Interviewer: An arginine on one of the target's loops meets a cluster of acidic binder side chains. It belongs to bacterial translation initiation factor IF-3.

The target's sequence is MVKTLRVNQGIRAREVRVVGEKGEQLGVMPLGQALEMARRHDLDLVEVAPTAVPPVCRLLDYGKYRYEQAKKERELRKSQKVSLLREVRLRPKIDSHDFESKTRLVKKLLDEGDKVKVTVRFRGREITHPELGWRLLQRMTESLQGVAAIARQPVMEGRSMTVILSPGAAPKAKASEEIKEVKSAQDKNT

The starting minibinder is SEEERERRYIARHYAEWLREAVRRGDREEVEEVYEELNQFADIYPEAYKLYRRALRALQRLQQ

The two are predicted to dock like this:
């Protein structure tokens, strides 16, 4: 699980101790100065020790930090065989190229063993045309036949139309599963 | 590579979505797009940088 840290405008302290990307001590300074320093270096100011006095903030690329943490969690999740419920959102008037991109994303998540909640979110007057949402979800589920099973049929909930998809079959990419099949055939002979 | 191609498709879609949300002046939509991207941190490391740039652009348009 990745902990949510206060970043940039989410930091509330008046003064912070700033540590550079490589760990260098940059001193105690007002929050505004620290934020400008981060901006100049195209980095983020991240509150890594909120309980310190003053709080300690580090200059780093927060997106890269999140990527590395999420990658570690994914590897741990795979070893424990935990599946997630991911969410992919569509606009009612999504163009065909973006729709294909979203469909590929959904397929990738299902192939990794996760369930996917696909949501068409209506805003403003779009809510008067729910048939657009139904068509998008039908089209996506049709293109994912053989890969996905419908765990929950499309429903309108407030301003959103959602379907839940689950993997249609267990992944067979692991070599250990091939070994298990050979062993099962041997057991039959005994 | 297939993984790189899939990442490009994802990045292009979200970058366009953020750009359109900024054009509409819709800070709430920018935050919604980022919330979705954040759950894909293991695929899309540029998510926070795009969000940060979108917020800056939105602030300039609303002046």

What are we looking at?

Designer: That is the target's R123, at a site spanning helices, strands and loops, opposite the binder's three helices. All structures and binding effects here are computed and would need testing in the laboratory.

Interviewer: What does the first round, N38Y/I43V/P45T/R56Y, do?

Designer: It makes binding much less likely, by the model. Originally, binder N38 hydrogen-bonds to target R66, while I43, P45 and R56 rest against the target's K108, Y67 and R39. The variant has no reliable pose, and no single mutation can be blamed.

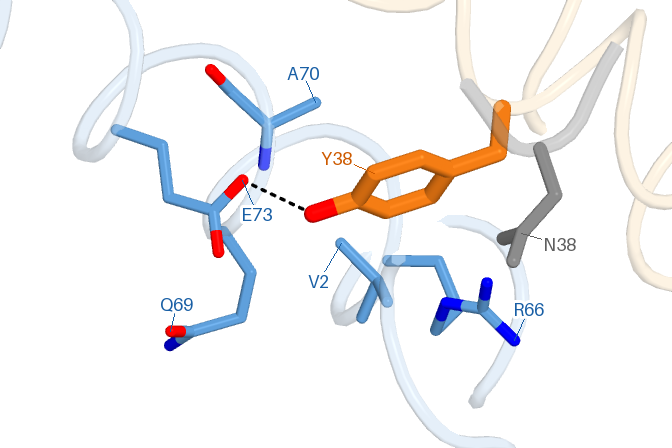
N38Y near target R66, Q69 and A70, with the old side chain gray, the new one orange and target residues blue. The close-ups each come from a single predicted structure, whose polar contacts are dashed; the description keeps to bonds found in a majority of the models.

Interviewer: And W17R?

Designer: It is predicted to be harmless, but no improvement, so the start remains the current lead. In helix 1, packing against target R91 gives way to a like-charge encounter. Binder E6 gains bonds to target S101 and R104, which may compensate.

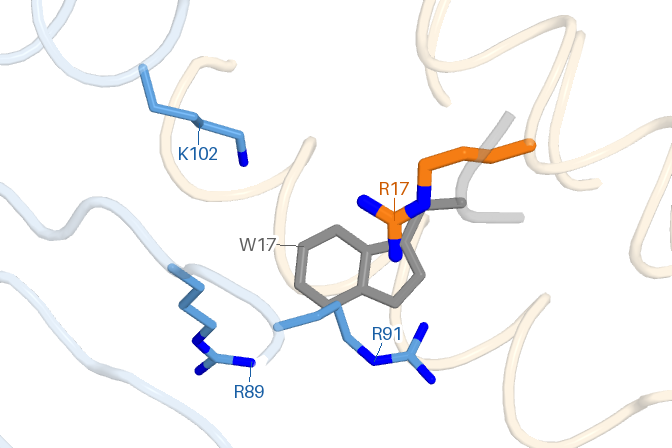
W17R near target R89, R91 and K102.

Interviewer: How about E36Q/Q39L/D42T/Y48H?

Designer: That set is predicted to be harmful, leaving the pose uncertain. It removes the charges pairing binder E36 with target K102 and binder D42 with target R74 and R86. The side chains reaching target E87 and N8 also change, so the cause is unresolved.

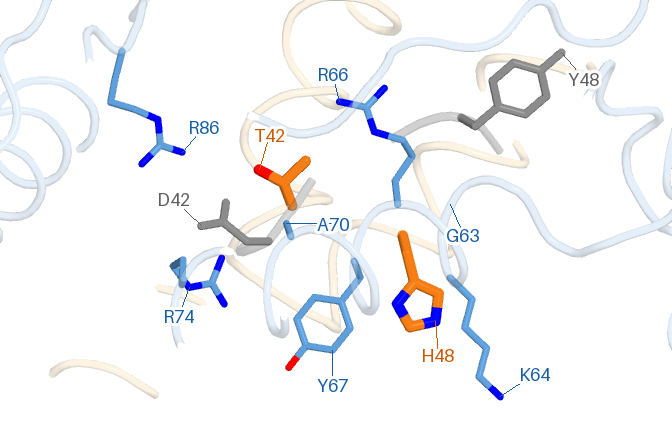
D42T and Y48H near target G63, Y67, R74 and R86.

Interviewer: What happens with E32I?

Designer: The model makes this variant far less likely to bind. Binder E32, in helix 2, forms salt bridges with target R121 and R123. Isoleucine cannot, which may be why no dependable pose emerges.

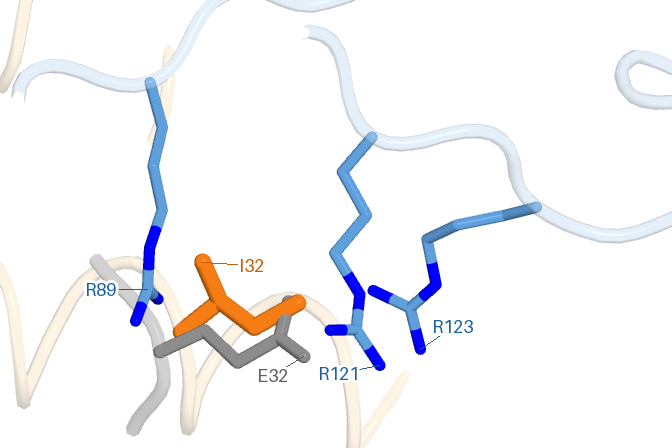
E32I overlaid on the earlier pose, near target R89, R121 and R123.

Interviewer: And E32L?

Designer: Also harmful in the prediction, though less severely. Leucine generally suits helices better than isoleucine, but it too offers those arginines no charge, and the placement stays unclear.

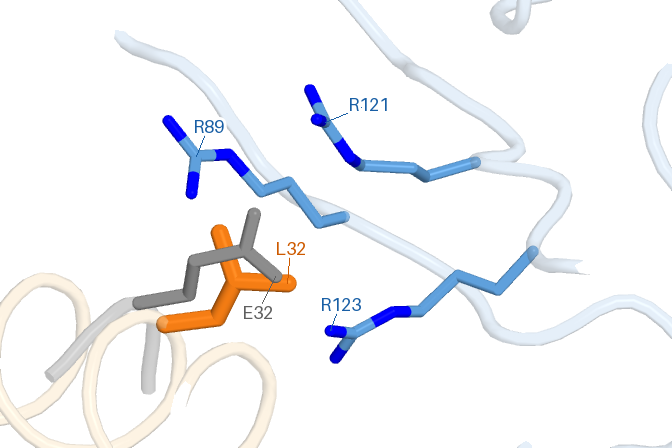
E32L overlaid on the earlier pose, near target R89, R121 and R123.

Interviewer: What of D26Q/E32K/E35M/F40Y?

Designer: Predicted binding suffers badly, with no settled pose. The binder loses acids facing target R121 and R123, plus one grazing R89. Its F40, which lies against target L105 and L109, gains a polar hydroxyl. Several of these could contribute.

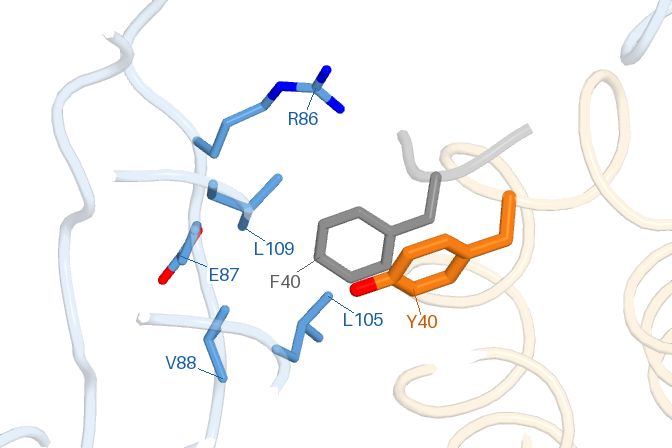
F40Y overlaid on the earlier pose, near target V88, L105 and L109.

Interviewer: And E32R alone?

Designer: Binding becomes much less likely, by the model. There is no trustworthy pose, but a positive charge would presumably repel the target's arginines. Every replacement so far suggests this position needs its negative charge.

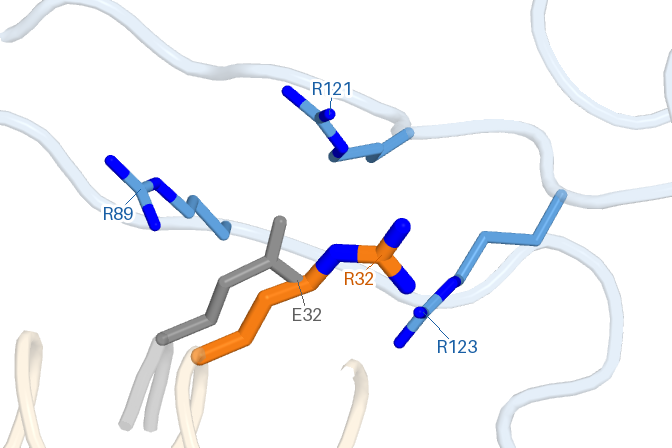
E32R overlaid on the earlier pose, near target R89, R121 and R123.

Interviewer: Next is R12K/E36L/Q39N/D42E.

Designer: The predicted harm is large. Binder R12 has no lasting contact, but E36 loses its charge, Q39 shortens where it meets target E87, and D42 lengthens beside target R74 and R86. With the pose unresolved, these effects cannot be separated.

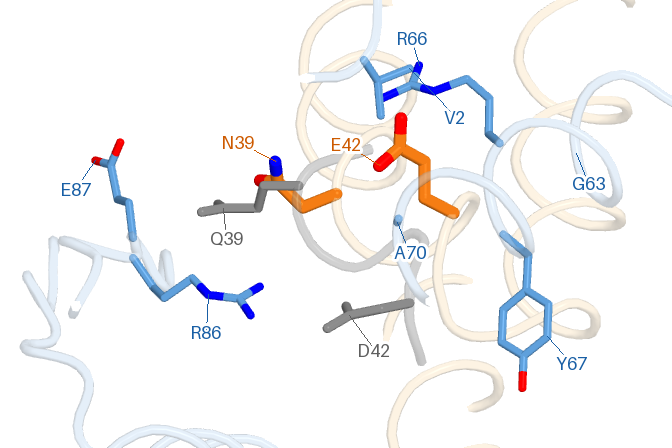
D42E and Q39N overlaid on the earlier pose, near target A70, R86 and E87.

Interviewer: What does D42R do?

Designer: It is expected to be very harmful. Binder D42, late in helix 2, sits against target A70 and pairs with R74 and R86. Reversing its charge probably turns attraction into repulsion, and the model finds no convincing placement.

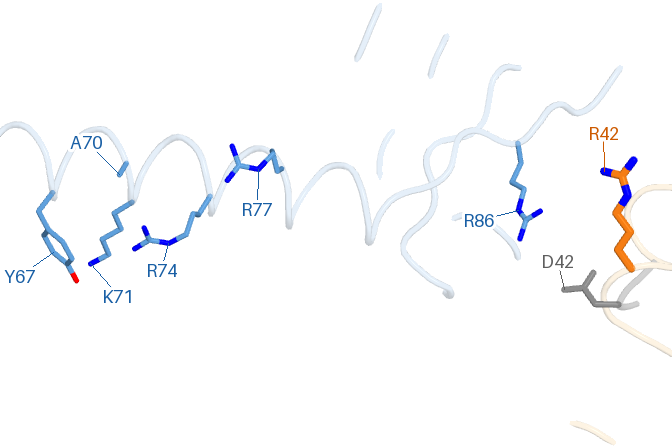
D42R near target A70, R74 and R86.

Interviewer: And E6R/E20D/D26E/Y34I?

Designer: This combination is far less likely to bind, by the model, and has no clear pose. Binder E6 and E20 lack steady contacts, Y34 only brushes target Y62 and R66, and the loop residue D26, paired with target R123, stays acidic. Those contacts do not explain so large a drop.

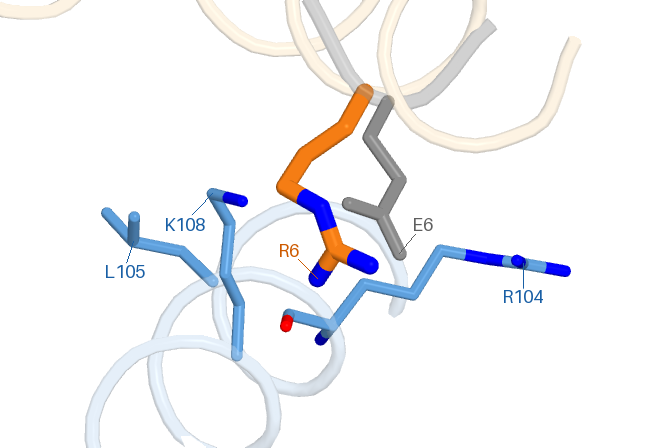
E6R overlaid on the earlier pose, near target R104, L105 and K108.

Interviewer: How does E36M fare?

Designer: The prediction is strongly unfavorable. From helix 2, binder E36 pairs with target K102, lies along R89 and hydrogen-bonds to that arginine's backbone. Methionine has the reach but not the carboxylate, a plausible reason the pose becomes uncertain.

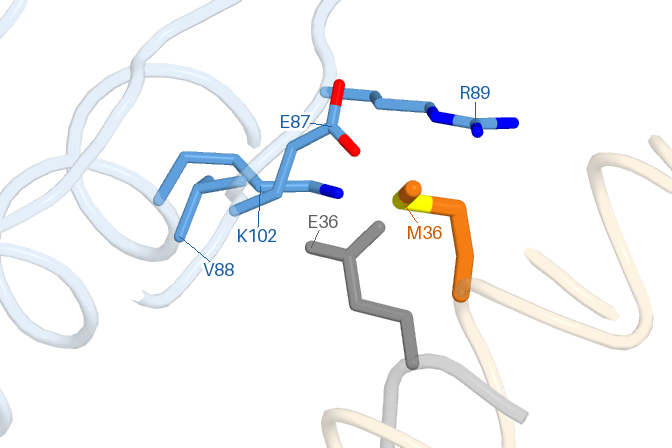
E36M near target V88, R89 and K102.

Interviewer: What about D42L?

Designer: It is predicted to be harmful, though less so than arginine. No firm pose results. Leucine could cover target A70 but cannot pair with R74 or R86, so losing the charge seems costly and reversing it costlier.

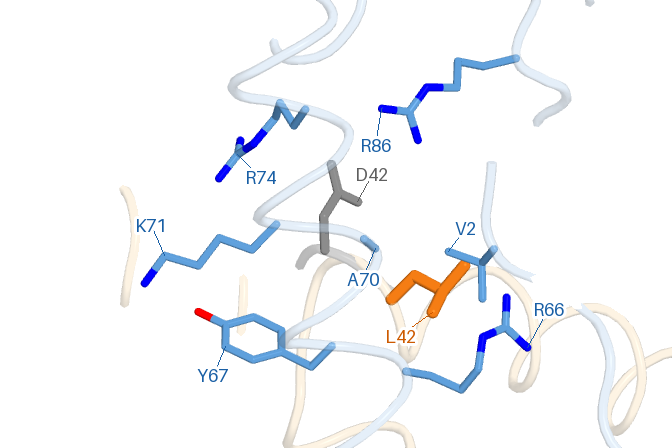
D42L overlaid on the earlier pose, near target A70, R74 and R86.

Interviewer: And H13R/R27K/F40L/A41I?

Designer: Binding is less likely, by the model, and the pose is doubtful. The binder's H13 originally contacts target D98 and K102, its A41 touches target R66, and its R27 has no steady partner. Shrinking F40 might loosen packing on the target's leucines, but nothing isolates that.

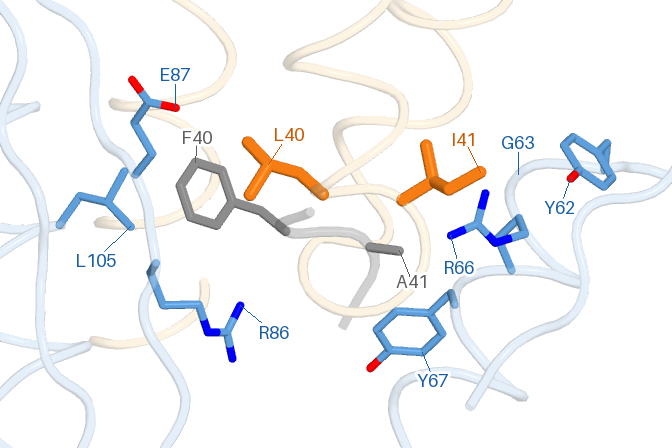
F40L and A41I overlaid on the earlier pose, near target R66, Y67 and L105.

Interviewer: What comes of H13R/W17R/A41I/R52K?

Designer: This variant is more likely to bind, by the model, and becomes the current lead with all its mutations. Binder R13 forms salt bridges with target D95 and D98, where histidine hydrogen-bonded to D98. I41 extends its packing from target R66 to Y67, and R17 has no steady contact. In helix 3, K52 trades the target's D42 and D44 for D61.

No mutation earns the credit alone. H13R and A41I also appear in the previous round, so their company evidently matters.

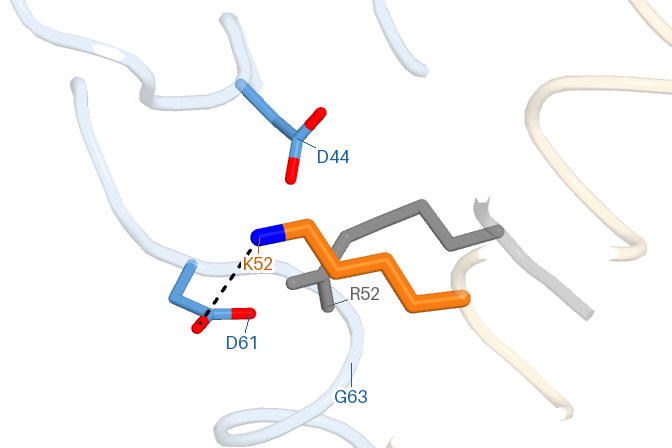
R52K near target D44, D61 and G63, with the old binder overlaid on the new pose.

Interviewer: Then Y48Q?

Designer: Glutamine is predicted to be helpful, and this becomes the current lead. By now the tyrosine, in helix 3, packs only against target G63. Q48 reaches G63, K64 and Y67, while binder Y51 gains contact with target Y62. A slimmer, flexible side chain may fit this helix surface better.

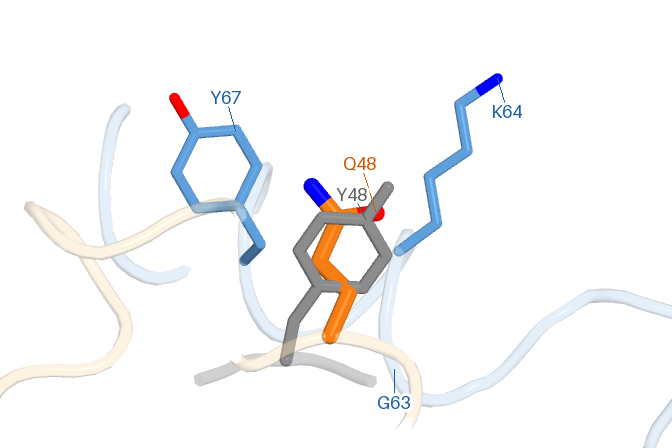
Y48Q near target G63, K64 and Y67.

Interviewer: And R13N/E28R/N38H/P45A?

Designer: The modelled chance of binding falls sharply, and the lead stands. In that lead, binder R13 pairs with target D98 and binder E28 with target R123, and both charge matches are removed. The residues meeting target R66 and Y67 change too. No reliable pose shows which matters most.

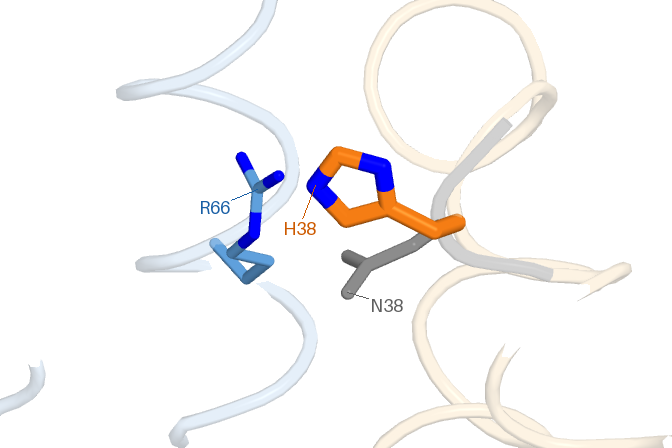
N38H overlaid on the earlier pose, near target R66.

Interviewer: What does Y44I do?

Designer: It makes binding more likely, by the model, and is kept. In the loop after helix 2, tyrosine packs against target L105, whereas isoleucine only skims it. Binder K52 adds packing on target D61. Less bulk may let neighbors settle, but the contacts do not clearly explain the gain.

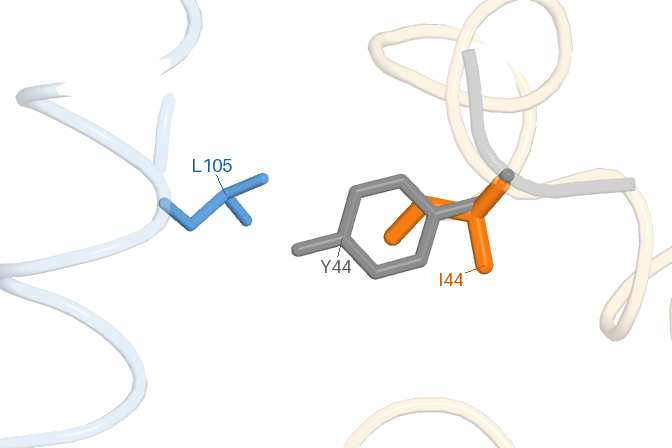
Y44I near target L105.

Interviewer: Which design is best overall?

Designer: The one carrying H13R/W17R/A41I/Y44I/Y48Q/R52K. It is predicted to be far more likely to bind than the start, with a confidently modelled interface.

Its sequence is SEEERERRYIARRYAERLREAVRRGDREEVEEVYEELNQFIDIIPEAQKLYKRALRALQRLQQ

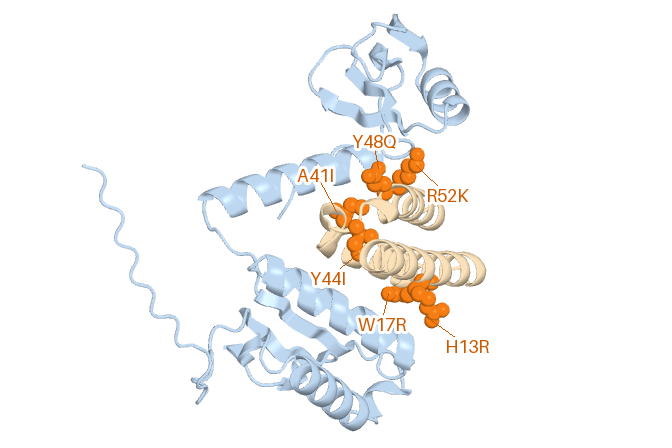
The final complex, with the target pale blue, the binder pale orange and side chains that differ from the start as orange spheres.

Interviewer: So what does this target want from a binder?

Designer: The predictions favor acids facing its positive residues. The best evidence is for binder E32 at target R121, E36 at K102, and D42 at R74 and R86. Binder D26 and E29 add pairing with target R123, and E6 with R104. The target's acidic spots take positive partners, with binder R13 at D95 and D98 and binder K52 at D61, though neither mutation is isolated.

Between the charges, binder F40 and I43 cover target L105 and L109, I41 meets Y67, and N38 and Q39 supply hydrogen bonds. The model prefers glutamine at binder position 48 and isoleucine at 44 to the bulkier tyrosines. Above all, it disfavors hydrophobic replacements at binder positions 32, 36 and 42, and positive charge at 32 or 42.